Designing a minibinder for a PD(D/E)XK endonuclease domain

The target is a PD(D/E)XK endonuclease domain-containing protein from unclassified Acidobacteriota, and the sequence used may be just one domain of it.

Target sequence: MNRKLKNTKRCGERSEAAFLHKASELGFGVAKPWGDSERYDFILDNGRRLLRVQVKATDCLRARAYETRATYTVGKGRAVYGPKDIDFLVAHVIPLDLWYVLPVRVCMPAPMLRFYPHRKAKLMRLEKYREAWHLMGAKFRGAACKKQVPHR

The site combines strands and loops, mainly the target's Arg62 to Glu67 and Pro109 to Arg125. It is rich in arginine and lysine, interspersed with nonpolar and aromatic side chains.

The binder is a helical protein of 87 residues, which starts as: GLKELIEIYEDRKKEYPKGLSKRHKEIAERILELLKEGKLEEAEELLKELKKERPKMSSVMRDIVDMMEMYLKRKLKKKGGEDEEDD

Predicted starting complex, target first:
Amino acid sequence: MNRKLKNTKRCGERSEAAFLHKASELGFGVAKPWGDSERYDFILDNGRRLLRVQVKATDCLRARAYETRATYTVGKGRAVYGPKDIDFLVAHVIPLDLWYVLPVRVCMPAPMLRFYPHRKAKLMRLEKYREAWHLMGAKFRGAACKKQVPHR
Amino acid sequence: GLKELIEIYEDRKKEYPKGLSKRHKEIAERILELLKEGKLEEAEELLKELKKERPKMSSVMRDIVDMMEMYLKRKLKKKGGEDEEDD
């Protein structure tokens, strides 16, 4: 039984569910493409634009970084996501429940992205994209979703 | 800072033994020594030479090179007398 591959698929599916919840909370319209042929997981409607979004997840800390691939499979090889494929790559650092919101051009041309959420230094160029949901033009900061109302 | 850059580099050597070619390690370690000695301009020149090989680098080494470049940009900017604008 290949537990590593199975666990990775489940982590990705859980992060997509978490993304859906987060995007809904922030006021985006959320749609998922029919089937699995598209190179993006979601379409987000921010009231002005439709954005193609790829969601990635990582729970593997190596050498002080969480890593995820910014590639997709093409035949026997891999290609780096570009503006023809997606508008944003959104990465979930699962153990910290931390999101990086990356315009696709920020990801290019790197096939691997590394996040350093435990660091404060400005050496790490992606760290300014922590929770950068404003880059996708959220309608509201979550005010439309109730936060303190108990459900009974 | 430089201490963190060195720590990340050393962790990368241990965790990714196939991700760093012998040539790239030798050049990177020389750059780190120059930085420890405060020889920023010499480190920058050597980094420029290393960057010419970026298409042949692993992503592990490319990330280290990017960090070195950002460190040097910040240090040379401060040496030039500019304030602490957005560290």
């Amino acid at each position: 039984m290949n537990r590593k591959l199975k666990n990775t698929k489940r982590c990705g599916e859980r992060s997509e569910a978490a993304f859906l919840h987060k995007a809904s909370e922030l006021g985006f319209g959320v749609a998922k493409p029919w089937g699995d042929s598209e190179r993006y997981d979601f379409i987000l409607d921010n009231g002005r634009r439709l954005l193609r979004v790829q969601v990635k997840a990582t729970d593997c800390l190596r050498a002080r970084a969480y890593e995820t691939r910014a590639t997709y499979t093409v035949g026997k090889g891999r290609a780096v996501y570009g503006p023809k494929d997606i508008d944003f790559l959104v990465a979930h650092v699962i153990p910290l429940d931390l999101w990086y919101v990356l315009p696709v051009r920020v990801c290019m041309p790197a096939p691997m992205l590394r996040f350093y959420p435990h660091r404060k230094a400005k050496l790490m160029r992606l760290e300014k994209y922590r929770e950068a949901w404003h880059l996708m033009g959220a309608k509201f900061r979550g005010a439309a979703c109730k936060k303190q109302v108990p459900h009974r | 800072g430089l201490k963190e850059l060195i720590e990340i580099y050393e962790d990368r050597k241990k965790e990714y033994p196939k991700g760093l070619s012998k040539r790239h390690k030798e050049i990177a370690e020389r750059i780190l020594e120059l930085l420890k000695e405060g020889k920023l301009e010499e480190a920058e020149e050597l980094l420029k030479e290393l960057k010419k090989e970026r298409p042949k680098m692993s992503s592990v080494m490319r990330d280290i090179v990017d960090m070195m470049e950002m460190y040097l940009k910040r240090k040379l900017k401060k040496k030039g007398g500019e304030d602490e604008e957005d560290d």

All structures and binding effects here, however plausible, are computed rather than measured. Each variant is made from the best design so far and compared with it, beginning with the starting design, which the model cannot place reliably on the target.

1. Q: What does L5E do in the binder's first helix? A: The predicted effect is negative. Neither the leucine nor the glutamate version has a dependable position on the target, so contacts cannot explain the loss. The starting design stays.

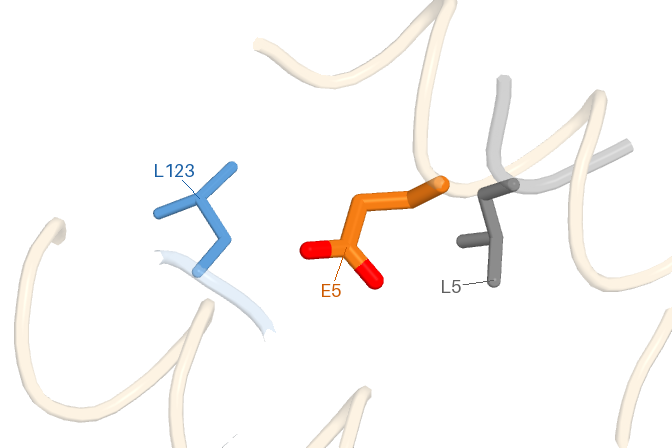
L5E is shown with the target's Leu123, with the old side chain gray, the new one orange and target residues blue, as in all close-ups. In every panel, a dashed line is a polar contact in that particular model; a bond that most other predictions lack is treated as absent in the text.

2. Q: How do I8M in the first helix and D66E in the fourth fare together? A: Computed binding is about level. Where the starting design has no trustworthy contacts, Met8 now rests against the target's Tyr116, Arg119 and Met124, and Glu66 forms a salt bridge with its Arg125. These pairings are chemically sensible, but they bring no predicted advantage, and neither mutation is kept.

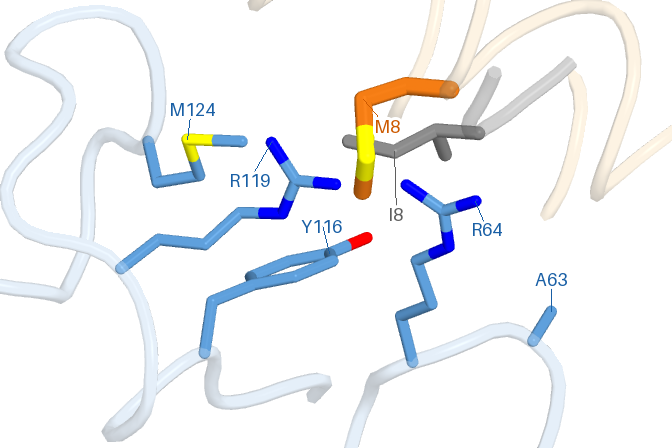
I8M is shown with the target's Ala63, Arg64, Tyr116, Arg119 and Met124.

3. Q: What about E4R in the first helix, S59D in the fourth and D87N at the tail's end? A: The set is disfavored by the calculation and dropped. The binder's placement remains uncertain. Turning an acid into arginine might suit a basic site poorly, but no single mutation can be blamed.

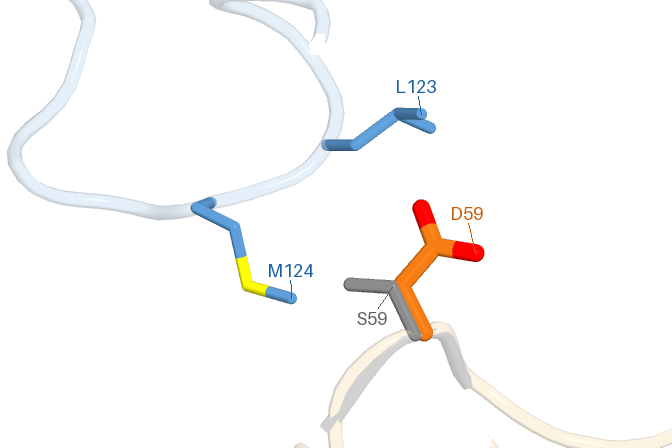
S59D is shown with the target's Leu123 and Met124, with the old binder laid onto the new pose.

4. Q: What happens with M70E in the fourth helix? A: Predicted binding hardly moves. Glu70 lies against the target's Leu123, a nonpolar partner that offers nothing to its charge, and the starting design gives no reliable contact for comparison. Methionine stays.

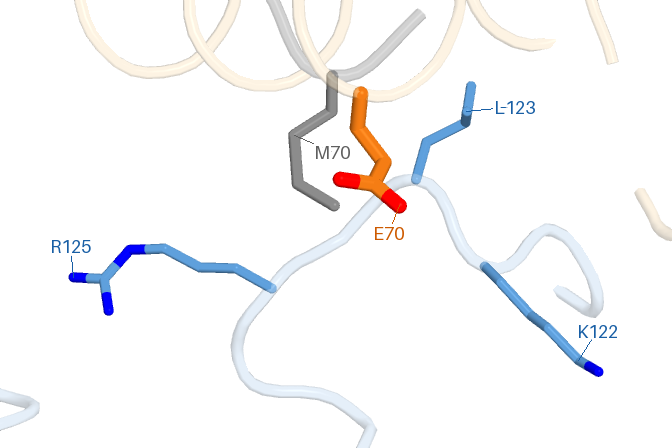
M70E is shown with the target's Lys122, Leu123 and Arg125.

5. Q: How does the binder respond to E15L in the first helix with S59R and M67L in the fourth? A: Computed binding goes down, and all three are discarded. The variant is more positively charged, which could be unwelcome at this site, but without a credible docked structure the cause stays open.

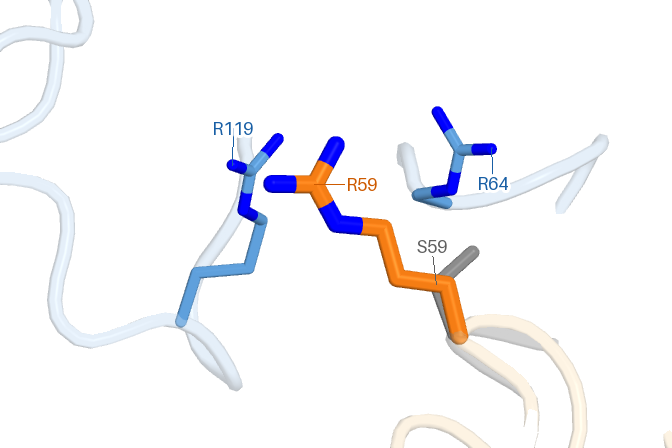
S59R is shown with the target's Arg64 and Arg119, with the old binder laid onto the new pose.

6. Q: What comes of D86E in the binder's tail? A: The calculation is essentially indifferent. The acid grows by one carbon and keeps its charge, and the binder's position is as uncertain as before. The starting design is still the best so far.

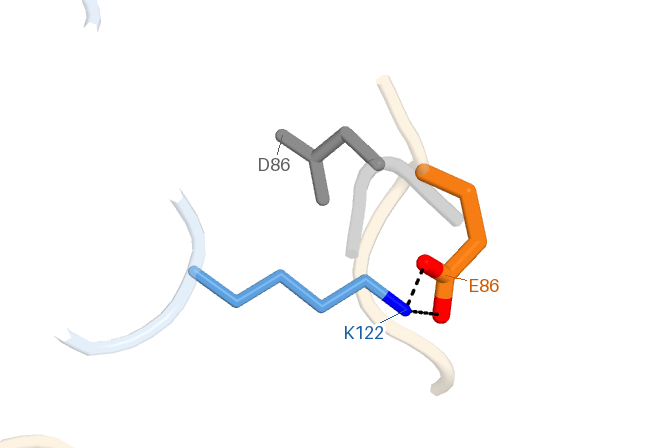
D86E is shown with the target's Lys122.

7. Q: What do R54N in the third helix and D63E in the fourth do together? A: The predicted effect is positive, and this becomes the best design so far. The binder now takes up a defined position, with Glu63 lying along the target's Arg114 and forming a salt bridge to it. Asn54 makes no lasting contact. The longer acid may help, as may the removal of a positive charge, but this variant cannot separate the two.

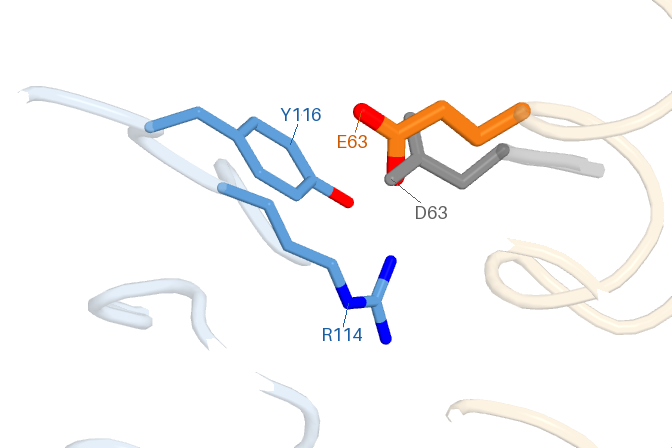
D63E is shown with the target's Arg114 and Tyr116.

8. Q: What is the effect of K79E, late in the fourth helix? A: Computed binding stays about the same. Neither lysine nor glutamate here keeps in touch with the target, which probably explains why even a charge reversal matters so little. It is not adopted.

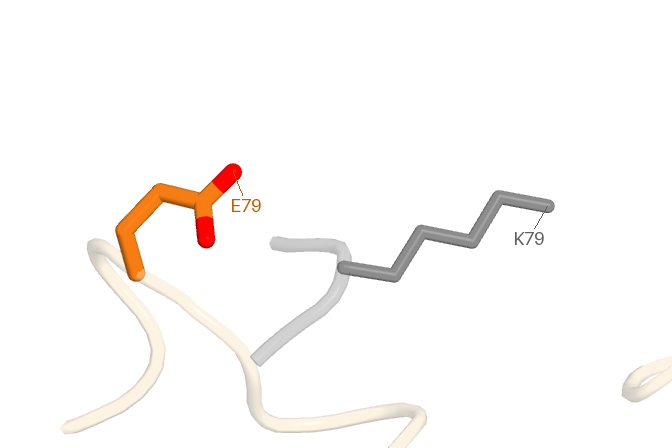
K79E is shown with the old binder laid onto the new pose and no target residue close enough to draw.

9. Q: How does Y71W fare in the same helix? A: The variant is about as likely to bind, by the model. Tyr71 only grazes the target's Leu123, whereas the larger tryptophan ring sits firmly against it. The fuller nonpolar contact earns no predicted gain, so tyrosine stays.

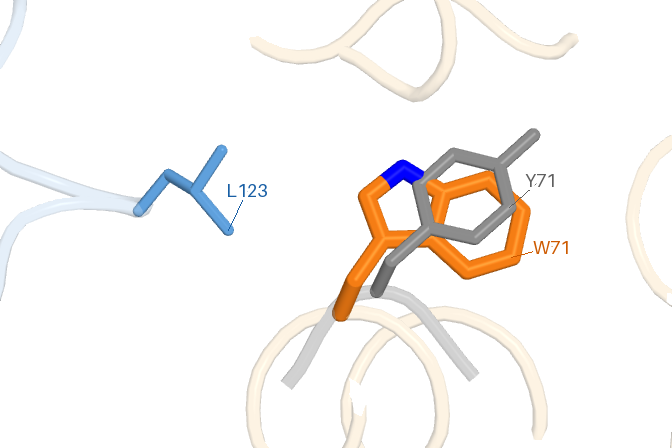
Y71W is shown with the target's Leu123.

10. Q: What follows from E4Y in the first helix? A: It is disfavored by the calculation and set aside. Glu4 forms a salt bridge with the target's Arg119 and leans on its Met124; with tyrosine, the binder no longer docks convincingly. Losing the charge pair could matter, or the bulky ring may simply fit badly.

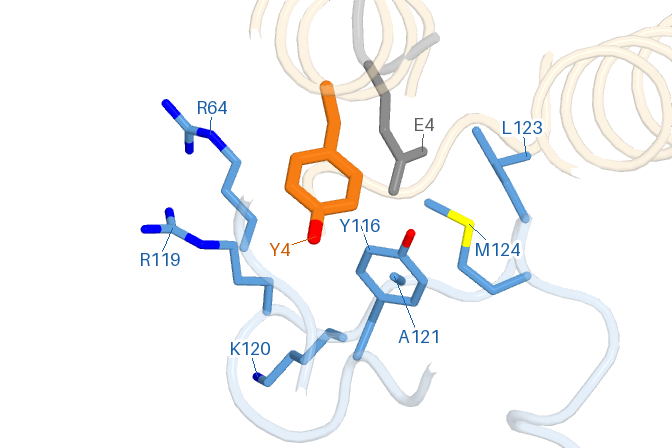
E4Y is shown with the target's Arg64, Tyr116, Arg119, Lys120, Ala121, Leu123 and Met124.

11. Q: What does I8V do, one helical turn along? A: Computed binding goes up, and the mutation is carried forward. Ile8 touches the target's Arg119 and Met124, while the smaller valine meets Tyr116 instead. The binder's Glu4 also loses contact with Met124. A shorter side chain may let the helix settle more comfortably, though the contacts alone do not make the gain obvious.

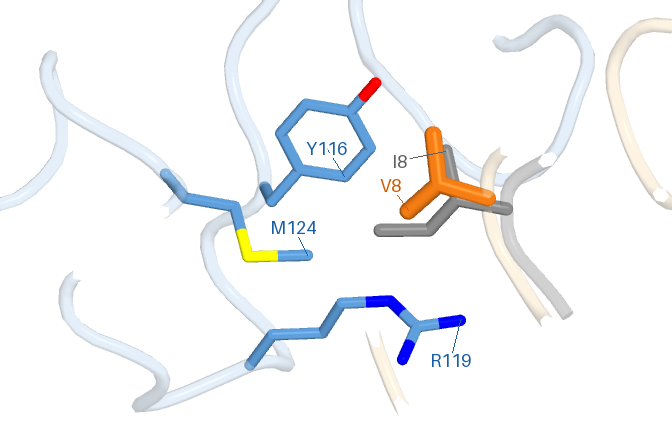
I8V is shown with the target's Tyr116, Arg119 and Met124.

12. Q: What about E63Y, M70L and R74M, all in the fourth helix? A: The predicted effect is strongly negative, and the set is rejected. Beforehand, Glu63 pairs with the target's Arg114, Met70 lies against its Leu123 and Arg125, and Arg74 touches its Lys122 despite their like charges. Afterward, the model cannot position the binder with any assurance. The lost salt bridge is a reasonable suspect, but the other mutations may contribute.

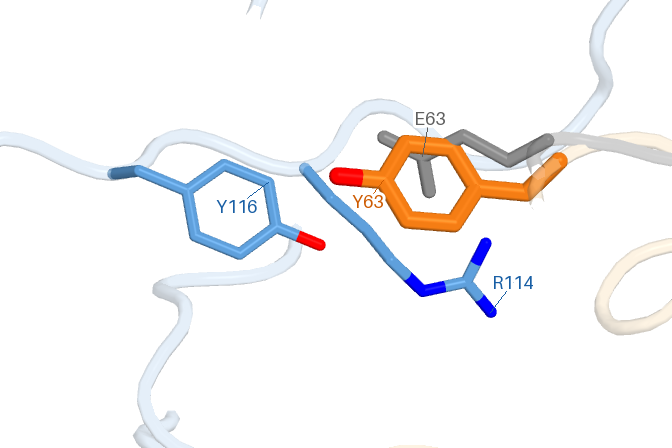
E63Y is shown with the target's Arg114 and Tyr116, with the variant laid onto the earlier design's pose.

13. Q: How does R12F play out in the first helix? A: The variant is more likely to bind, by the model, and becomes the best design so far. Arg12 hydrogen-bonds to the target's Tyr116 but sits close to the positive Arg114. Phenylalanine instead nestles against the target's Ala63 and Arg114, plausibly replacing repulsion with close packing. Nearby, the binder's Glu63 now touches and hydrogen-bonds to Tyr116, and its Ser59 gains a backbone hydrogen bond with Arg114 while leaving the target's Pro111.

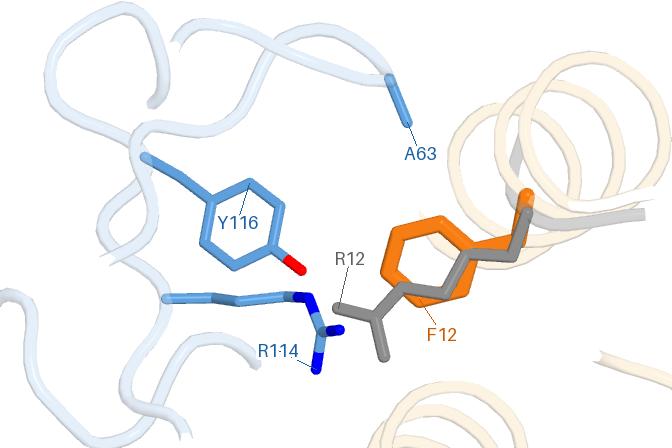
R12F is shown with the target's Ala63, Arg114 and Tyr116.

14. Q: What happens when F12Y adds a hydroxyl to that ring? A: Computed binding goes down, so phenylalanine stays. Tyr12 keeps the contacts with the target's Ala63 and Arg114 and adds a hydrogen bond to Tyr116, while the binder's Glu4 gains contact with Arg119 and Met124. These additions do not explain a loss. Still, arginine and tyrosine both bond to Tyr116 and both trail phenylalanine, suggesting that this spot suits a wholly nonpolar side chain.

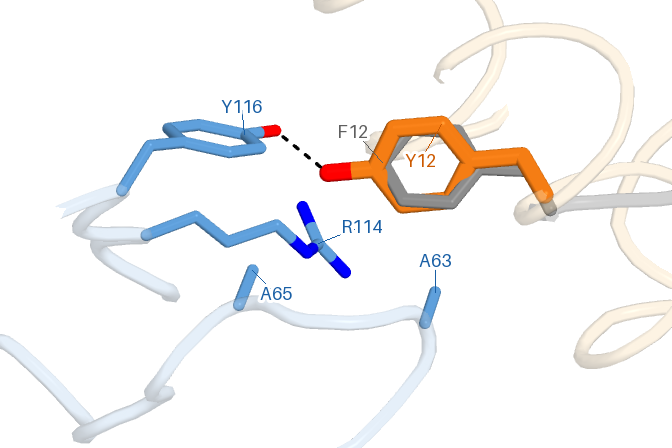
F12Y is shown with the target's Ala63, Ala65, Arg114 and Tyr116.

15. Q: What does R74K do in the fourth helix? A: The predicted effect is neutral. Arg74 rests against the target's Lys122, and lysine puts its own positive charge near that same residue. The swap leaves a base beside a base, and it is not kept.

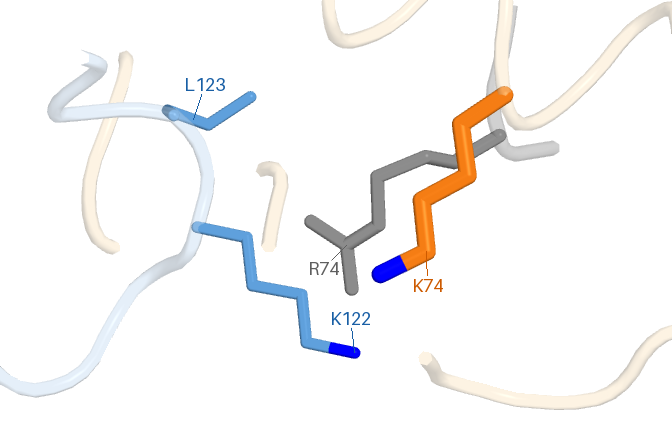
R74K is shown with the target's Lys122 and Leu123.

16. Q: What comes of D87F at the tip of the tail? A: There is little change in computed binding. Asp87 only brushes the target's Lys122, and phenylalanine finds no stable partner, so the tail seems to contribute little. Aspartate remains.

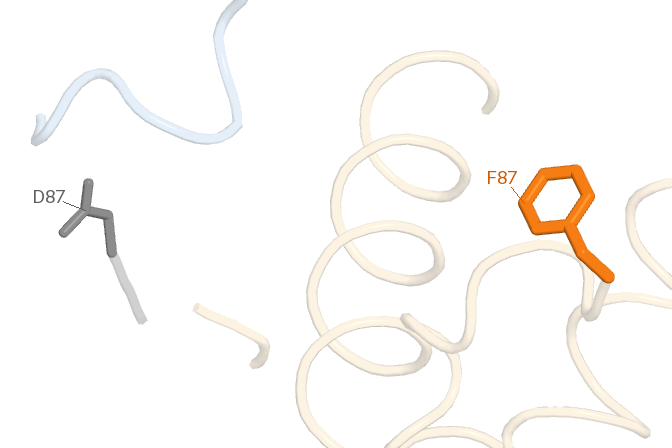
D87F is shown with the old binder laid onto the new pose and no target residue close enough to draw.

17. Q: How do E4I in the first helix and E63D and M70R in the fourth fare together? A: The set is favored by the calculation and carried forward. At this stage Glu4 touches the target's Ala121, and isoleucine extends that contact to Arg119 and Leu123, so an acid is not essential here. Asp63 keeps the salt bridge to the target's Arg114 but gives up Glu63's packing against Arg114 and Tyr116 and its hydrogen bond to Tyr116. Arg70 retains methionine's contact with Leu123 and also reaches Arg125. Broader packing may outweigh the losses, though no one mutation can be credited.

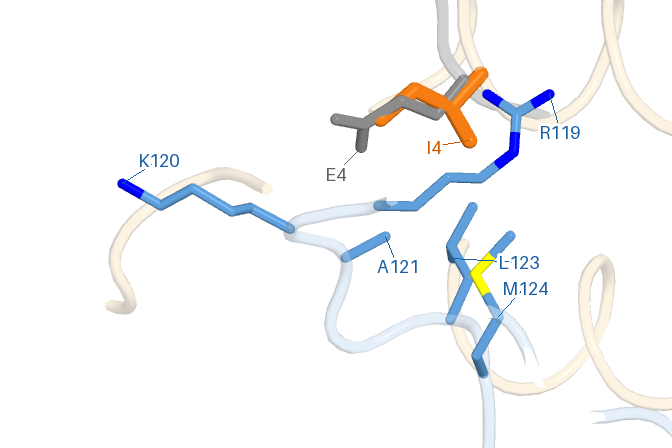
E4I is shown with the target's Arg119, Lys120, Ala121, Leu123 and Met124.

The best design overall is variant 17, which carries E4I, I8V, R12F, R54N and M70R, with position 63 back at its original aspartate. Its predicted binding is far better than the starting design's, and the model is confident of its interface.

Final sequence: GLKILIEVYEDFKKEYPKGLSKRHKEIAERILELLKEGKLEEAEELLKELKKENPKMSSVMRDIVDMMERYLKRKLKKKGGEDEEDD

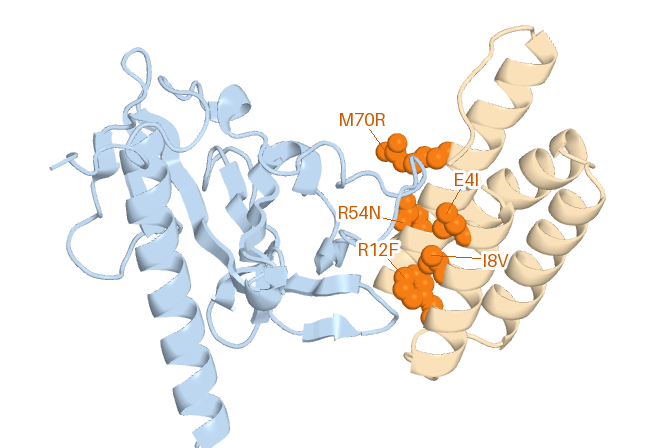
The final complex is shown with the target pale blue, the binder pale orange and the side chains that differ from the start as orange spheres.

So what does this target want from a binder? The predictions favor two helices that combine acids facing the target's arginines with well-fitted nonpolar side chains. On the binder's first helix, Glu7 pairs with the target's Arg119, and Asp11 with Arg64 and Arg119. Position 12 does best as a plain aromatic ring against Ala63 and Arg114, position 8 prefers valine to isoleucine, and a branched nonpolar Ile4 fits against Arg119, Ala121 and Leu123. The binder's Glu15 and the following loop's Tyr16 cover the target's Arg62 and Ala63, with Tyr16 also hydrogen-bonding to Glu67.

On the fourth helix, the favored designs have an acid at 63 and a small polar Ser59, both engaging the target's Arg114. The binder's Met67 lies on Tyr116, Leu123 and Met124, while the long Arg70 and aromatic Tyr71 gather around Leu123. Several of these residues are never varied alone, so their roles are inferred from the modelled structure.

The predictions argue against tyrosine at binder position 4, arginine or tyrosine at 12 and, less certainly, losing the acid at 63. Mutations at 79 and in the tail make little difference on their own, and an added contact does not by itself mean better predicted binding.